# Reading a minibinder's interface with Lipocalin 26

The target was Lipocalin 26, a protein from ticks of the subfamily Rhipicephalinae. Its site comprised several β-strands and neighbouring loops, and the starting design was a helical minibinder of 64 residues. All structures and effects on binding were computed rather than measured, and may be mistaken.

Target sequence: MLQVTSIIIACVCTFWVTPGDVFGDLQTRSENNGLDFFKVIQIHPNGVAILDTDEDGDLECLKAVRTKFEEGQAADYVWILKGLHGRPKRNITVHFKKADQPDRAIVAIDDDEDWKQESRLIYADYKNCAVVEIPYNDNTQCMLWTSEEAKDNVPSQCTEEFRKNCDKEVVAYDKATCNQV

Starting binder: MTQEEREAEELLRQVRALAAQGGSEADRKAQRREAWRLIQEAQRHMSSPEVIVRIFREIHEAFQ

Predicted complex (target, then binder):
């Protein structure tokens, strides 16, 4: 019984004598993923929600416009909510500010002064689309967003990354429906 | 001119009037706060991305 404990301690000591390979690999992998939330914000002054995980459908035909931008530090987007399915039409402001990790942003909605919620960038091509996790109504939504220009020609990589990382697929943008509103 | 465009024109007239009042640094800070409050309330029910972007751009310009 006590000999097994001694073996475990020796293994831990071996980990602390590293030529840097283990830590180098983790650091290299993090740097290679290079996801940058505020780079997506900088590139996209507007966005169209294409797919999400919101089974209630209250995010249908959702557009966002950036109304405040402080490079690398803060941004506001207004979410233009159409009030479909009997819900009231009421826009919200989503506030982002810099988080400790570059693939994240601290989030507040409207008057929220707590800033306790966080959004995570899952994928971006830094041109047409991004897949993000955004807190909304006590839930985290997984969302595919595109630029206005790409909404009717979404690159297949964008939808593939959404499906890979999100557990549901609800259509938020339908050309026939959303062009009538 | 759409109704939202008319609402934006009236809003921006009020914002410019606030910016033109002048006064102490505390007065200018209060004017800026009131202008931002007016714009946040007005945008809640607007549908036009172009109108929303315009009103926020003009408040930034008015209070530079």
């Amino acid at each position: 019984m006590l000999q097994v404990t001694s073996i475990i301690i020796a293994c831990v000591c071996t980990f602390w004598v590293t030529p840097g390979d283990v830590f180098g690999d983790l650091q290299t992998r993090s740097e290679n993923n290079g996801l940058d939330f505020f780079k997506v914000i900088q590139i996209h002054p507007n966005g169209v929600a294409i797919l999400d995980t919101d089974e209630d459908g209250d995010l249908e035909c959702l557009k966002a416009v950036r109304t405040k931008f402080e490079e690398g530090q803060a941004a506001d987007y207004v979410w233009i909510l159409k009030g479909l399915h009997g819900r009231p039409k009421r826009n919200i402001t989503v506030h982002f500010k810099k988080a400790d990790q570059p693939d994240r942003a601290i989030v507040a909605i409207d008057d929220d002064e707590d800033w306790k919620q966080e959004s995570r960038l899952i994928y971006a091509d830094y041109k047409n689309c991004a897949v993000v996790e955004i807190p909304y109504n006590d839930n985290t939504q997984c969302m595919l967003w595109t630029s206005e220009e790409a909404k009717d020609n979404v690159p297949s990589q964008c939808t593939e990354e959404f499906r890979k990382n999100c557990d549901k697929e609800v259509v938020a943008y339908d050309k026939a429906t959303c062009n009538q509103v | 001119m759409t109704q939202e465009e008319r609402e934006a024109e009236e809003l921006l007239r009020q914002v410019r009037a606030l910016a033109a009042q002048g006064g102490s640094e505390a007065d200018r800070k209060a004017q800026r706060r009131e202008a931002w409050r007016l714009i946040q309330e007005a945008q809640r029910h607007m549908s036009s991305p172009e109108v929303i972007v315009r009103i926020f751009r003009e408040i930034h310009e008015a209070f530079q």

The target's strands mixed hydrophobic residues (Val65, Val78) with polar ones (Thr67, Asn91, Thr93). Nearby lay basic Lys89 and Arg90, and an acidic loop running from Asp110 to Asp114. Every replacement was made in the binder, and each mutant was compared with the parent sequence, meaning the best design up to that point.

## 1. p.Met46Ile + p.Phe56Leu

Met46, in a binder loop, hydrogen-bonded through its backbone to target Asn91, while Phe56 in helix 3 rested on target Thr67 and Val78. The pair brought a large predicted loss. No reliable pose emerged, and neither replacement could be blamed alone.

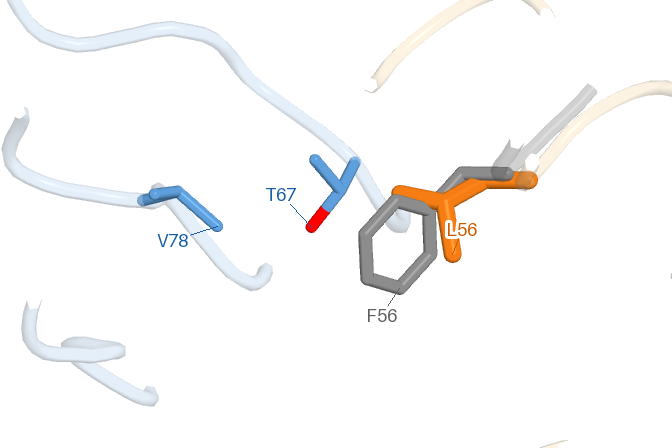
Replacement p.Phe56Leu, overlaid on the earlier pose, with the old side chain gray, the new one orange, and target Thr67 and Val78 blue. Here and below, any dashes link polar atoms that lie close in one sampled model; some don't hold up in repeat predictions, and the text doesn't count them.

## 2. p.Pro49Thr

Pro49, early in helix 3, lay against target Val65 and Ile80. Threonine was predicted to impair binding. The binder's placement became uncertain, perhaps because proline's rigid, nonpolar ring had suited that hydrophobic patch.

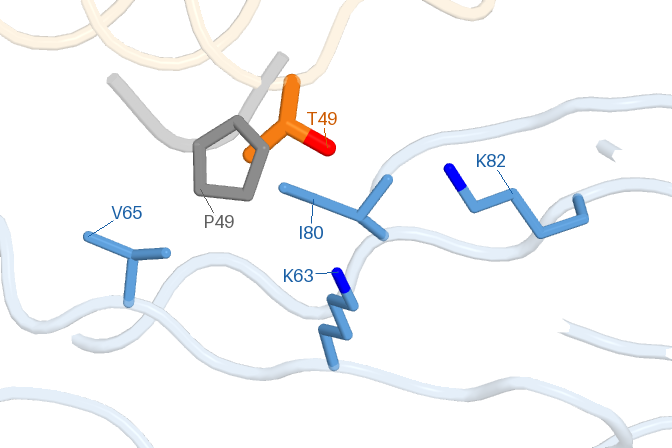
Replacement p.Pro49Thr with target Lys63, Val65, Ile80 and Lys82.

## 3. p.Val53Ala + p.Phe56His

In helix 3, Val53 touched target Val65, and Phe56 covered target Thr67 and Val78. This mutant was superior by the score and became the parent sequence.

The pose shifted: Ala53 met target Thr67, and His56 hydrogen-bonded to target Thr67 and Thr93. Binder Lys29, Arg32 and Arg33 reached target Glu113, while binder Gln43, His45 and Pro49 lost contacts. Histidine plausibly suited the threonine hydroxyls better than phenylalanine had, although the effects of the two replacements were not separated.

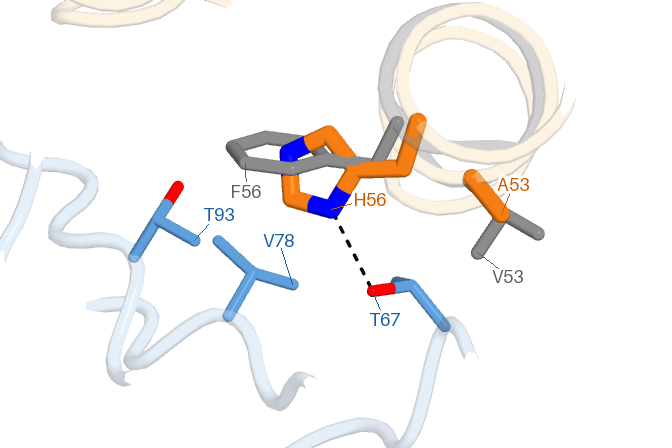
Replacements p.Val53Ala + p.Phe56His with target Thr67, Val78 and Thr93, the old binder overlaid on the new pose.

## 4. p.Lys29Pro + p.Arg32Tyr

Both helix 2 residues touched target Glu113, with Arg32 forming a salt bridge. Replacing them was predicted to be very harmful, and left no dependable pose. Proline may have disrupted the helix, and removing positive charges probably reduced attraction to the acidic loop.

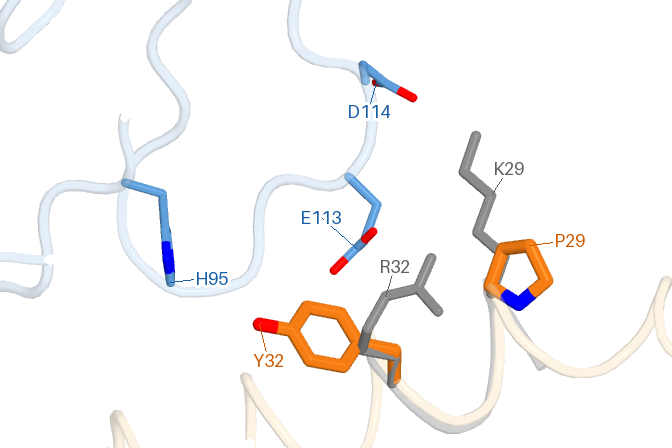
Replacements p.Lys29Pro + p.Arg32Tyr on the earlier pose, with target His95, Glu113 and Asp114.

## 5. p.Arg32Ala + p.His60Trp

Arg32 paired with target Glu113, and His60 in helix 3 hydrogen-bonded to target Lys68 and Asp76. A large predicted loss followed, with no trustworthy placement. The missing charge, tryptophan's bulk at a polar site, or both could have been responsible.

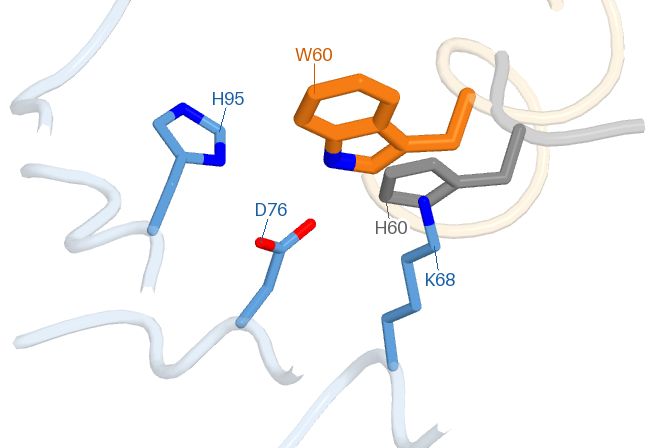
Replacement p.His60Trp with target Lys68, Asp76 and His95.

## 6. p.Arg33Val + p.Gln40Arg

In helix 2, Arg33 formed a salt bridge with target Asp114 and bonded to the backbone of target Asp111, while Gln40 hydrogen-bonded to target Asp110. The mutant was far inferior by the score, and its pose was unresolved. Net charge was unchanged, suggesting that the location and shape of side chains mattered too.

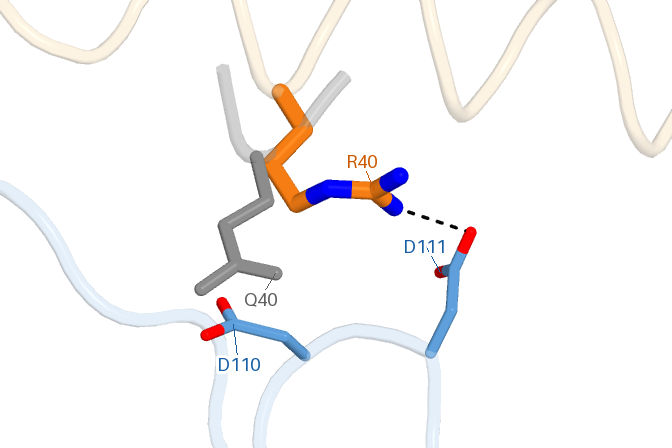
Replacement p.Gln40Arg with target Asp110 and Asp111.

## 7. p.Arg33Tyr

Here Arg33, which also lay along target Asp111 and Glu113, was replaced alone. Tyrosine was predicted to impair binding severely. No convincing complex emerged, probably because a neutral ring could not reproduce arginine's pairing with the acidic loop.

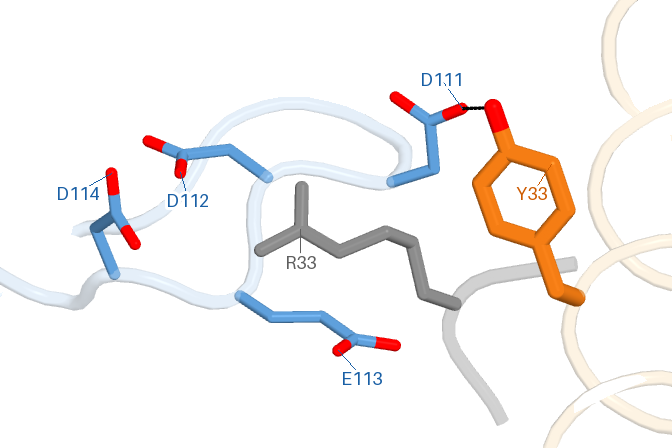
Replacement p.Arg33Tyr with target Asp111, Asp112, Glu113 and Asp114.

## 8. p.Met46Tyr

Loop residue Met46 engaged target Asn91 through its backbone. The outcome was a large predicted loss. Tyr46 kept that bond and binder Gln40 gained one to target Thr93, but binder His56 and His60 lost theirs to target Thr93 and Lys68, respectively. The bulky ring may have disturbed the seating of helix 3.

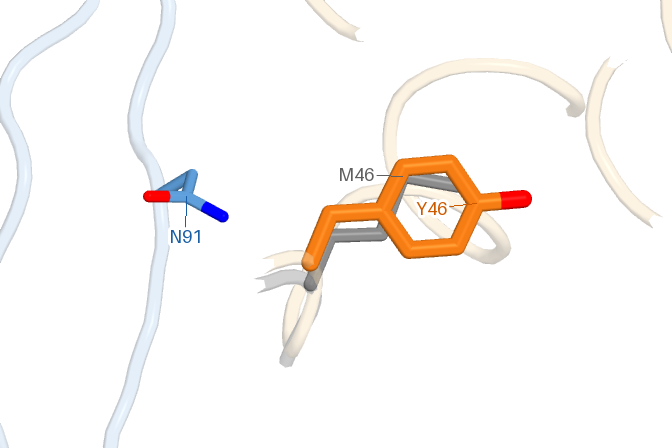
Replacement p.Met46Tyr with target Asn91.

## 9. p.Arg44Gln

Arg44, at the end of helix 2, bonded backbone to backbone with target Asn91. Glutamine was predicted to be helpful, and this mutant became the parent sequence.

Gln44 nestled against target Arg90 and hydrogen-bonded to the backbone of target Asn91. Binder Gln43 gained a bond to that backbone too, and binder Pro49 returned to target Val65. In the starting design Arg44 had sat near the like-charged target Arg90, so relief of repulsion was a plausible explanation.

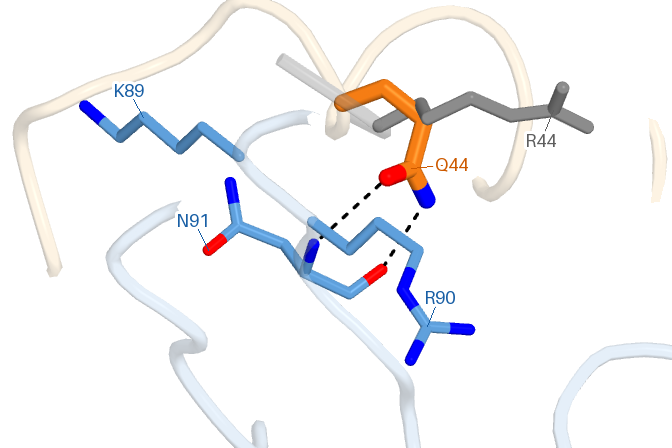
Replacement p.Arg44Gln with target Lys89, Arg90 and Asn91.

## 10. p.Gln43Met

Gln43 in helix 2 hydrogen-bonded to target Asn91 and Thr93. Methionine produced a large predicted loss and no reliable pose. Although similar in size, it lacked the amide that probably secured this part of the helix to the target strand.

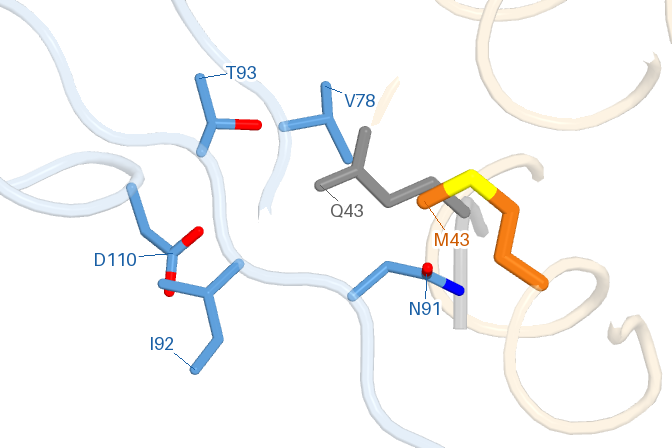
Replacement p.Gln43Met with target Val78, Asn91, Ile92, Thr93 and Asp110.

## 11. p.Met46Tyr

With Gln44 now in the parent sequence, the Met46 backbone still bonded to target Asn91. Tyrosine was again predicted to be very harmful, and this time the binder could not be placed with confidence. A backbone contact alone did not explain this sensitivity; methionine may have supported the loop's shape.

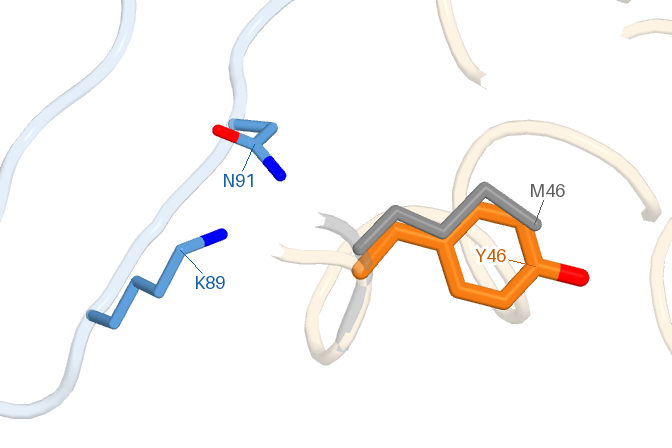
Replacement p.Met46Tyr with target Lys89 and Asn91.

## 12. p.Arg32Tyr + p.Gln44Asn

Arg32 paired with target Glu113, while Gln44 contacted target Arg90 and Asn91. By the score the mutant was far inferior, and its placement was doubtful. Tyrosine removed a charge and asparagine shortened the amide's reach, either of which might have mattered.

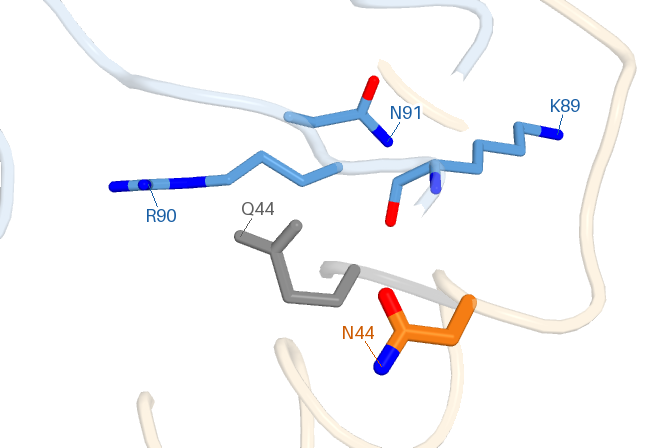
Replacement p.Gln44Asn with target Lys89, Arg90 and Asn91.

## 13. p.Ala53Arg

Ala53 in helix 3 sat against target Thr67. Arginine was predicted to impair binding greatly. It kept that contact and bonded to the backbone of target Arg66, but binder His56 lost its hydrogen bond to target Thr93. Accommodating the broad guanidinium group may have displaced a more valuable interaction.

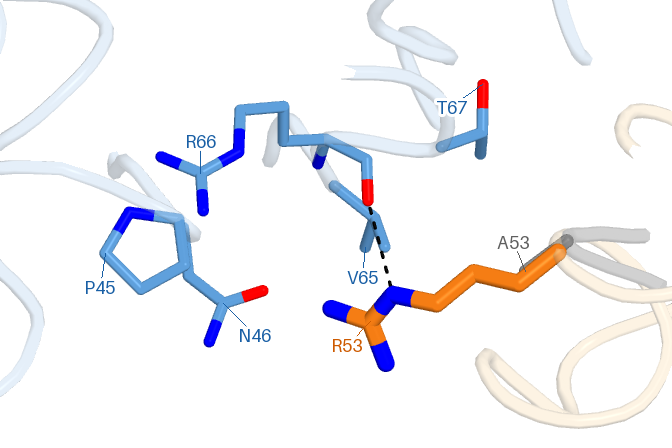
Replacement p.Ala53Arg with target Pro45, Asn46, Val65, Arg66 and Thr67.

## 14. p.Ala53Lys

The same Ala53, beside target Thr67, was changed to lysine. The result was a predicted gain, carried forward as the parent sequence.

Lys53 only grazed target Val65, Arg66 and Thr67, and binder Pro49 left target Val65, so the contacts did not explain the gain. Unlike arginine, the slimmer lysine did leave the bond from binder His56 to target Thr93 intact.

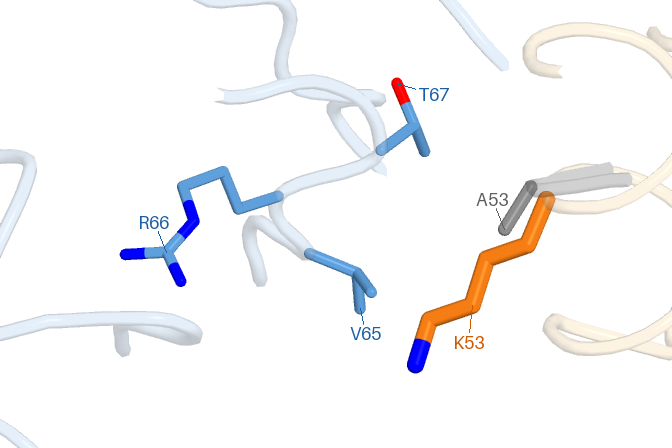
Replacement p.Ala53Lys with target Val65, Arg66 and Thr67.

## 15. p.Arg33Tyr + p.Arg37His

Both helix 2 arginines touched target Asp111, and Arg33 also paired with target Asp114. A large predicted loss resulted, without a credible pose. Because p.Arg33Tyr alone had done likewise in an earlier parent sequence, little could be inferred about position 37.

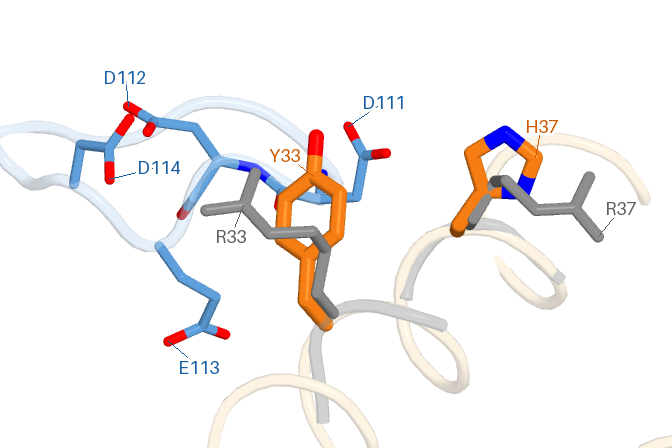
Replacements p.Arg33Tyr + p.Arg37His on the earlier pose, with target Asp111, Asp112, Glu113 and Asp114.

## 16. p.Trp36Tyr

Trp36 in helix 2 lay across target Thr93, His95 and Asp111. Tyrosine was predicted to be very harmful. It made no consistent target contact, and the pose shifted: binder Pro49 and Ile52 met target Ile80, while binder Lys29 and Arg32 lost contacts with the acidic loop. The larger indole had probably helped hold the binder's orientation.

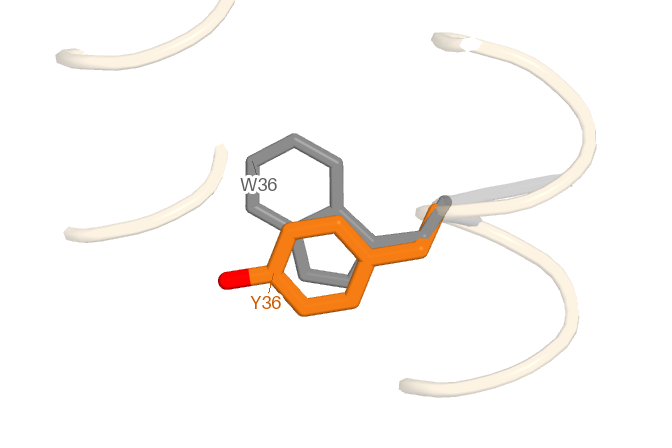
Replacement p.Trp36Tyr, with the old binder overlaid on the new pose.

## What the predictions favored

The best design was mutant 14, far superior to the start by the score and with a confidently predicted interface. Relative to the start, it carried p.Arg44Gln + p.Val53Lys + p.Phe56His.

Final binder: MTQEEREAEELLRQVRALAAQGGSEADRKAQRREAWRLIQEAQQHMSSPEVIKRIHREIHEAFQ

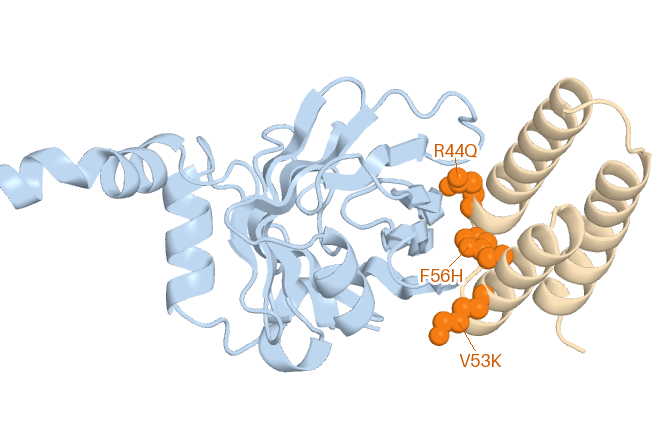
The whole final complex, with the target pale blue, the binder pale orange, and side chains differing from the start as orange spheres.

Along helix 2, the predictions favored a positive face (Lys29, Arg32, Arg33 and Arg37) opposite the target's acidic loop, with the clearest evidence for Arg33. They also favored a broad tryptophan at binder position 36 and neutral glutamine amides at 43 and 44, against the target strand around Asn91.

In helix 3, the preferred design offered hydrogen-bonding histidines: His56 to target Thr67 and Thr93, and His60 to target Lys68 and Asp76, although neither was tested alone. Lysine was favored at binder position 53, for reasons that remained unclear.

The predictions argued against stripping positive charge from the residues facing the acidic loop, or placing it beside target Arg90. In the binder they also disfavored tyrosine at 36 or 46, methionine at 43, threonine at 49 and arginine at 53.